The target is MacB, the ATP-binding and permease subunit of a macrolide exporter from Enterobacterales. The sequence used here may cover just one domain.

Target sequence: MINLHIREKKFRDKTILIDTSMEIMEGGFYIITGPSGVGKSSLLNIIGLLDGDFFGDYIFYGEKICSCDRNKMQELRRLYFGYVFQDSLINERQDLTRNTLCSVEYSKQKDKKKNVDQLLSMVGLHFKNGCSSVLSGGEKQRLALARALIKQPKILLADEPTASLDRENKKVIMNILNSFNNDGGTIIMVTHDFELITNNMEVITLNNC

Starting minibinder, 77 residues: MAEEIKEFLEEQIKNPDLSDAFRYLLFAGFDFISEDLTKEEKVLILEDLMIPEFLYDEEYKEIGEGLIELKEKVENS

Predicted structure:
Amino acid sequence: MINLHIREKKFRDKTILIDTSMEIMEGGFYIITGPSGVGKSSLLNIIGLLDGDFFGDYIFYGEKICSCDRNKMQELRRLYFGYVFQDSLINERQDLTRNTLCSVEYSKQKDKKKNVDQLLSMVGLHFKNGCSSVLSGGEKQRLALARALIKQPKILLADEPTASLDRENKKVIMNILNSFNNDGGTIIMVTHDFELITNNMEVITLNNC
Amino acid sequence: MAEEIKEFLEEQIKNPDLSDAFRYLLFAGFDFISEDLTKEEKVLILEDLMIPEFLYDEEYKEIGEGLIELKEKVENS
């Protein structure tokens, strides 16, 4: 589904990735590891079409993607990619439904609203009538995962999605990720918690330049 | 008005000091804002971006102030 070759990626005049290649297959579960500052998040952002400023080639389902085509980049991000970060970025002044639907095109939100209750239940959130401020950190992360999943992405990008969570909440998040993957979803995850890695996951280790 | 909002968000997205998570949030707003939206829909998207970190943290003051100003312009258009 993705063939990526990074000849060079610079940040503030320093090369952070060089001669980095990867092939992402549909239904794969990929783990990116490596030393702090080695470029893990930069690689994830390039894969997720959040950063096109690199020398190389990005091929998506056999089509070469040019970052200069902003409309195409927006379309691909909207249709194919879900994103989860260590910081949940939940708007505490809004309810669970609004925090979930904000990832969906407005013209489709009315039709998706019925699916929100189902998805919130799937991630273990049964509240519908309260502000999101009453949620624990683990519950906010589950809400952020629902926000990523409601649009039915093919690819989920997760940057340290469990780093701020205790063991019980890490298990809940990982069960949701494994369910998405078992249903044919593709996952690329950055994590430092090696206890989370299982035999069905492919580990990609980045090294210092 | 949609173009003014997109230009503001794109400017903030280019800041190299912005965290990847905050940059993604601004991309989400950028990707959905369009002239085809109603006034109310544009306001809703701007409100979705008004997280406490942008509104109350000194480091992100410019983002929060810009979002508030844009919301007022949309409401008054």

The site on MacB has a hydrophobic patch formed by L50, Y83, F85 and L89, along with the arginines R70, R77, R78 and R98 and a stretch running from C102 to Y106. The binder lays its second helix across the patch, while its third helix meets MacB's R98 and Y106.

All structures and binding outcomes here come from prediction rather than measurement. Each trial makes substitutions in the template, meaning the best binder so far.

## Trial 1: A21→M and L44→D

Introduce A21→M and L44→D, and predicted binding declines. In helix 2, methionine keeps alanine's contacts with target F85 and L89 and also reaches D87. In helix 3, aspartate exchanges leucine's packing against target R98 and Y106 for a hydrogen bond to that tyrosine. The lost packing may be costly, but either substitution could be responsible, and neither is kept.

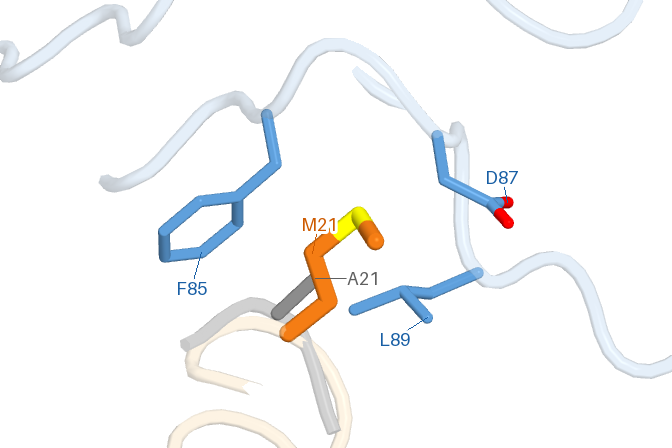
A21→M beside target F85, D87 and L89, with the old side chain in gray, the new one in orange and target residues in blue. The close-ups each come from a single predicted structure, whose polar contacts are dashed; only those that persist from model to model count as bonds in the text.

## Trial 2: E10→Y and D31→L

When E10→Y and D31→L enter the template, predicted binding falls sharply. Binder E10, in helix 1, forms a salt bridge with target R70, and binder D31, in helix 2, forms one with target R77. Without these acids the variant has no reliable placement, which suggests that charge pairing matters. The template stands.

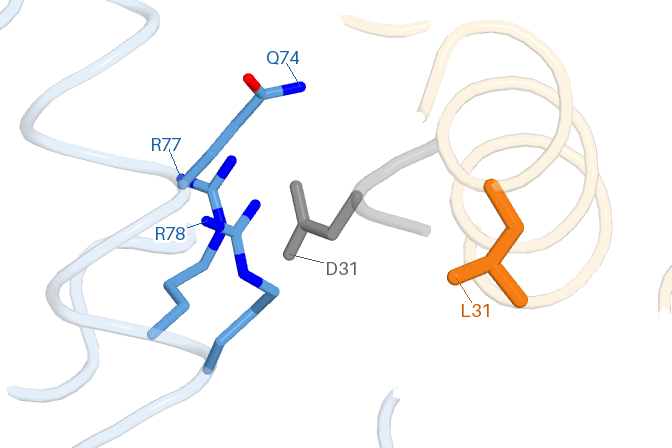
D31→L overlaid on the template's pose, near target Q74, R77 and R78.

## Trial 3: D17→Y and F27→Y

The binder carrying D17→Y and F27→Y is predicted to bind about as well as the template. At loop position 17, a salt bridge with target R12 becomes packing against the same arginine, perhaps an even trade. In helix 2, the new Y27 lies against target L50 and R77 as phenylalanine does. Neither substitution is retained.

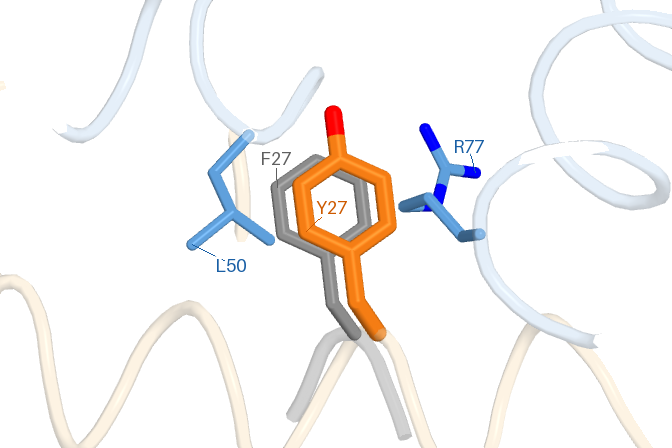
F27→Y with target L50 and R77.

## Trial 4: F32→Y and L37→F

Make F32→Y and L37→F, and the result is no real shift in computed binding. In helix 2, tyrosine preserves phenylalanine's contacts with target R78, S103, V104 and E105, adding Y106 and a hydrogen bond to the S103 backbone. Binder loop residue 37 goes from grazing target Y106 to resting against it. The extra contacts bring no evident advantage, so the template stays.

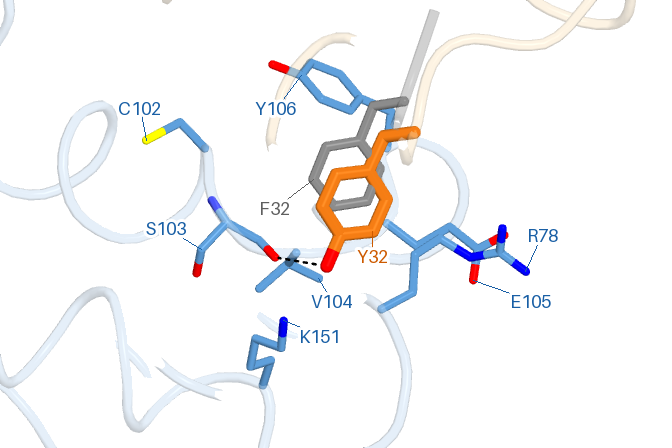
F32→Y among target R78, C102 to Y106, and K151.

## Trial 5: F32→E

When F32→E is introduced, modelled binding declines steeply, and the variant cannot be placed with confidence. Glutamate probably suffers because it replaces a nonpolar ring near target V104 with a charge close to the acidic target E105. It is discarded.

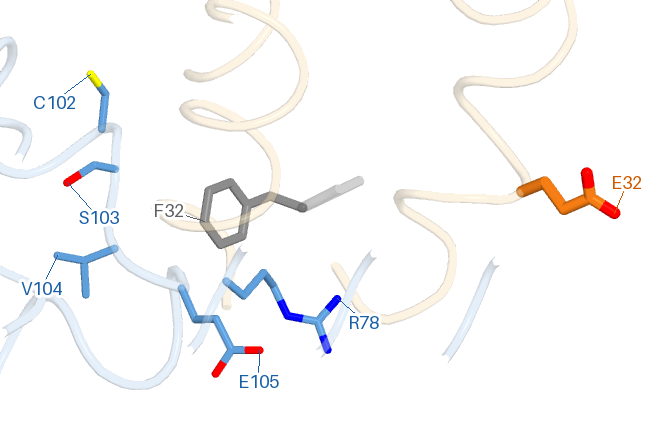
F32→E superimposed on the template's pose, with target R78 and C102 to E105.

## Trial 6: K6→R and I51→V

With K6→R and I51→V, the binder roughly matches the template in predicted binding. In helix 1, lysine only brushes target Q74, while arginine sits near the similarly charged target R70, at no apparent net cost. At loop position 51, valine touches target N91 as isoleucine does. The template is unchanged.

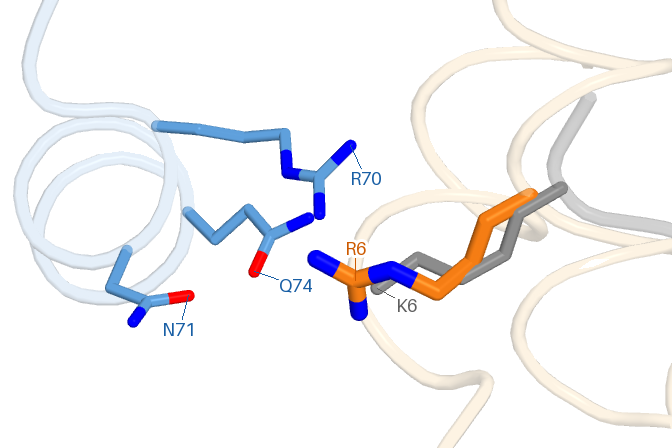
K6→R near target R70, N71 and Q74.

## Trial 7: F27→V and D31→N

Introduce F27→V and D31→N, and what follows is a large drop in predicted binding, with no dependable pose. Valine may be too short to cover target L50 and R77 as the ring does, and asparagine lacks the charge for aspartate's salt bridge. The effects cannot be separated, and both substitutions are dropped.

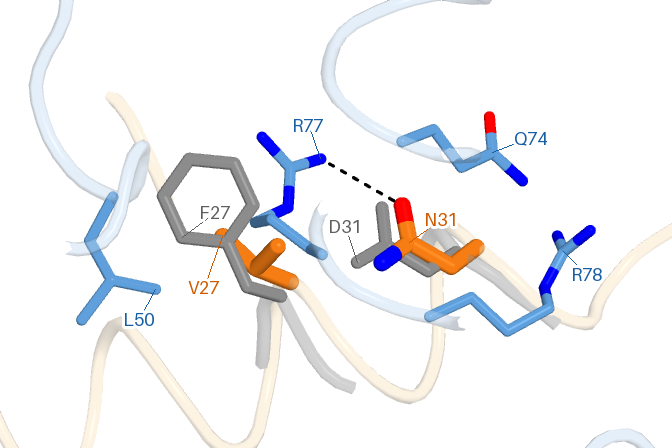
F27→V and D31→N with target L50, Q74, R77 and R78.

## Trial 8: F27→Y

When F27→Y is made alone, computed binding holds steady. Either ring packs against target L50 and R77, so the added hydroxyl seems tolerated. New contacts elsewhere, with target N91 and R93, yield no clear benefit, and phenylalanine remains.

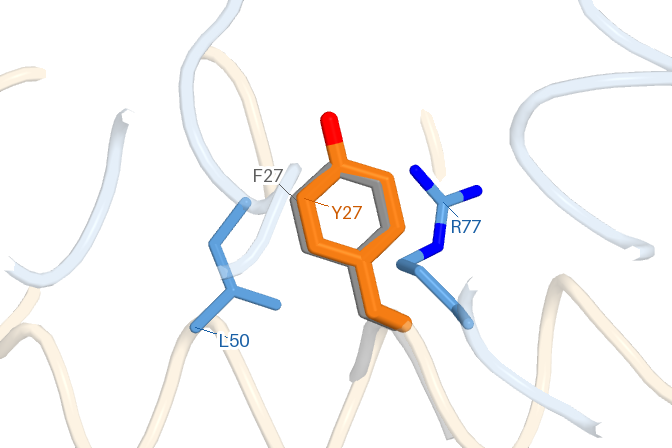
The single substitution F27→Y beside target L50 and R77.

## Trial 9: D31→L

The binder bearing only D31→L is predicted to fall far short of the template. Aspartate nestles among target Q74, R77 and R78, pairing with R77 and making a backbone hydrogen bond to R78. With leucine, no trustworthy pose emerges. This substitution alone could account for trial 2, and aspartate stays.

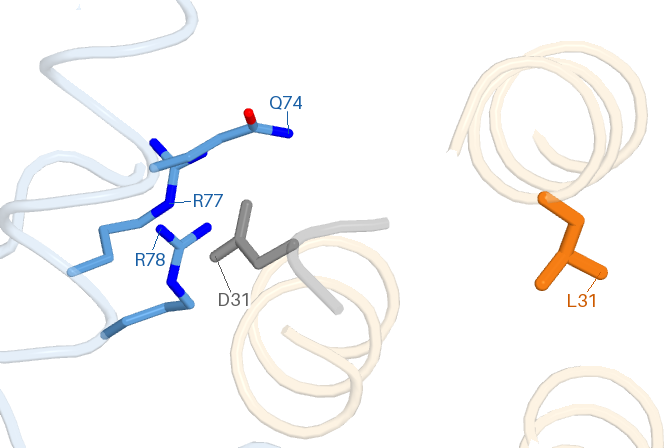
D31→L laid onto the template's pose beside target Q74, R77 and R78.

## Trial 10: L25→E and E47→S

Put in L25→E and E47→S, and expected binding hardly moves. In helix 2, leucine skims target L89, whereas glutamate packs against it and forms a salt bridge with target R147. In helix 3, serine preserves the backbone hydrogen bond to target N91, which apparently does not need glutamate. Neither is carried forward.

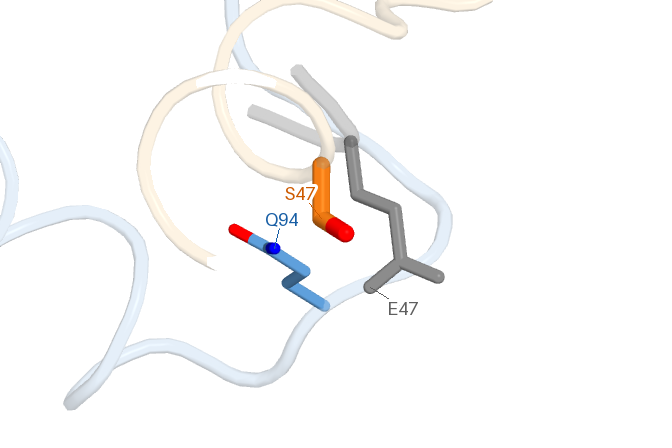
E47→S near target Q94.

## Trial 11: D20→S and L44→Q

When D20→S and L44→Q are introduced, predicted binding improves greatly. Binder D20, in helix 2, hydrogen bonds to target N45 but lies near another acid, target D159. Serine keeps the bond, sheds the charge and packs against target F85. Glutamine at position 44 maintains leucine's packing against target R98 and Y106, unlike the aspartate of trial 1. Relief of repulsion is a plausible explanation, although neither substitution is tested alone. This variant becomes the template.

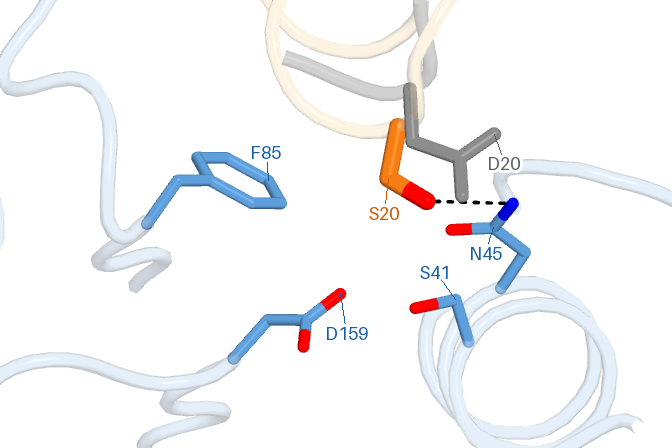
D20→S with target S41, N45, F85 and D159.

## Trial 12: D31→Y and E41→L

A binder with D31→Y and E41→L greatly underperforms the new template in modelled binding. Tyrosine still touches target Q74 but loses the R77 salt bridge and the packing against R78. In helix 3, leucine gives up glutamate's contact with target Y106. Earlier results make position 31 the likelier cause, and both are set aside.

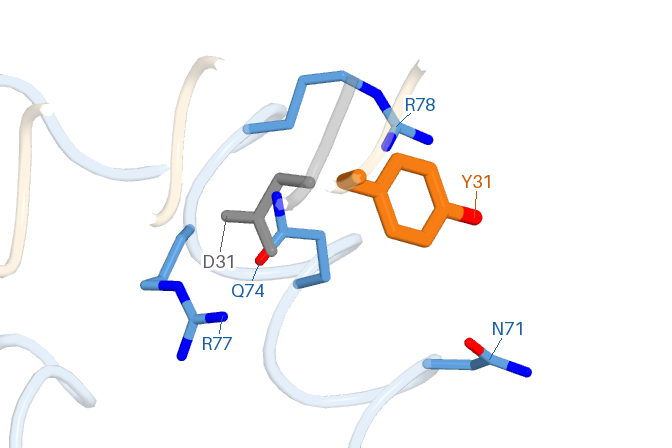
D31→Y among target N71, Q74, R77 and R78.

## Trial 13: Y24→A

Introduce Y24→A, and predicted binding improves. At this helix 2 position, alanine still meets target L50, Y83 and F85, though it no longer reaches L89. Elsewhere, binder D31 gains packing against target R77, and hydrogen bonds form to target Y106 and N91. Removing the bulky ring may let the binder settle more snugly. A24 joins the template.

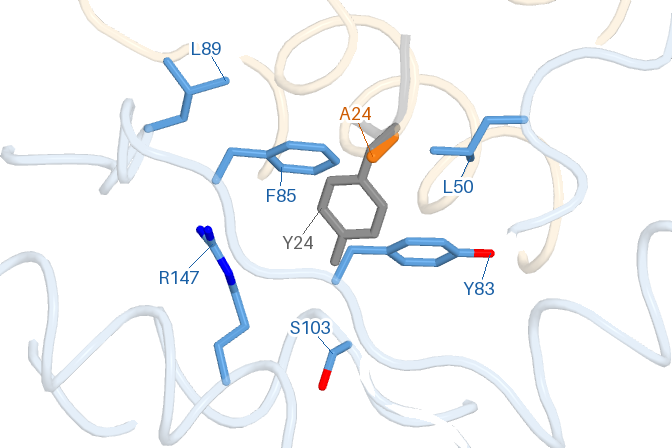
Y24→A with target residues including L50, Y83, F85 and L89.

## Trial 14: L25→K and F32→L

When L25→K and F32→L are added, computed binding strengthens. Position 25 exchanges a glancing contact with target L89 for a positive charge near target R147. Leucine at position 32 keeps target S103 and V104 but loses the ring's contacts with R78, E105 and Y106. These local changes do not explain the gain, although binder F30 and L37 pick up contacts with target Q74 and Y106, respectively. Both substitutions are kept.

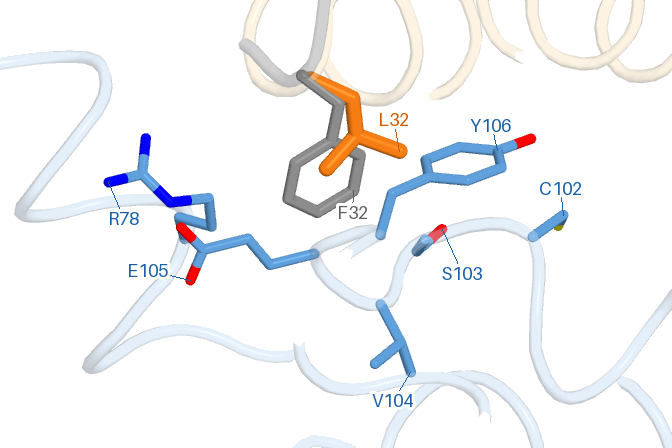
F32→L beside target R78 and C102 to Y106.

## Trial 15: R23→Y and L37→K

The binder carrying R23→Y and L37→K is predicted to bind less well than the template. In helix 2, arginine rests against target L50, while tyrosine merely grazes target N45. Lysine at position 37 loses leucine's packing against target Y106 and scarcely reaches E105. Either loss could contribute, and neither substitution is adopted.

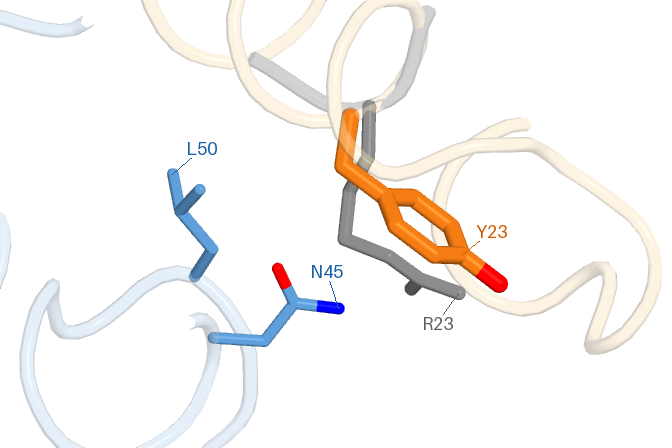
R23→Y with target N45 and L50.

## What MacB asks of a binder

The best design carries D20→S, Y24→A, L25→K, F32→L and L44→Q. It is predicted to bind far better than the start, with a confidently modelled interface.

Final sequence: MAEEIKEFLEEQIKNPDLSSAFRAKLFAGFDLISEDLTKEEKVQILEDLMIPEFLYDEEYKEIGEGLIELKEKVENS

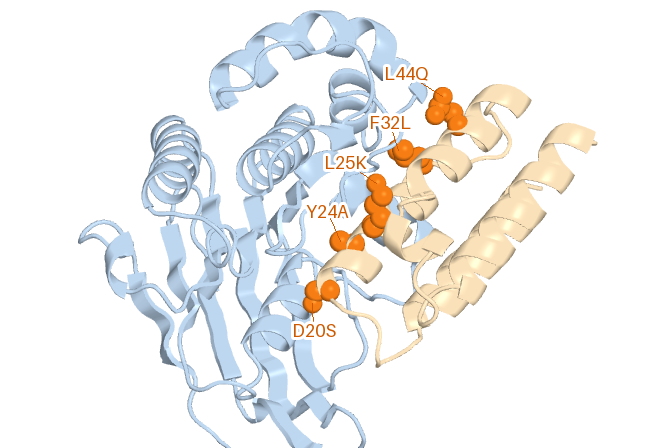
The final complex, with MacB in pale blue, the binder in pale orange and the side chains that differ from the start as orange spheres.

The predictions favor an interface built around binder helix 2. The clearest preference is for aspartate at position 31, paired with target R77. Over the hydrophobic patch, they favor a small residue at 24, accept phenylalanine or tyrosine at 27, and appear to prefer a neutral hydrogen-bonding residue at 20. Position 32 suits leucine or an aromatic ring against target S103 and V104. Around target R98 and Y106, the best design uses uncharged side chains for packing at 37 and 44, and binder D48 pairs with the arginine.

The same predictions argue against removing the acid at 31 or adding one at 32. Less certainly, they disfavor an acid near target D159 and the loss of packing against target L50 or Y106. Extra bulk and extra contacts do not by themselves improve predicted binding.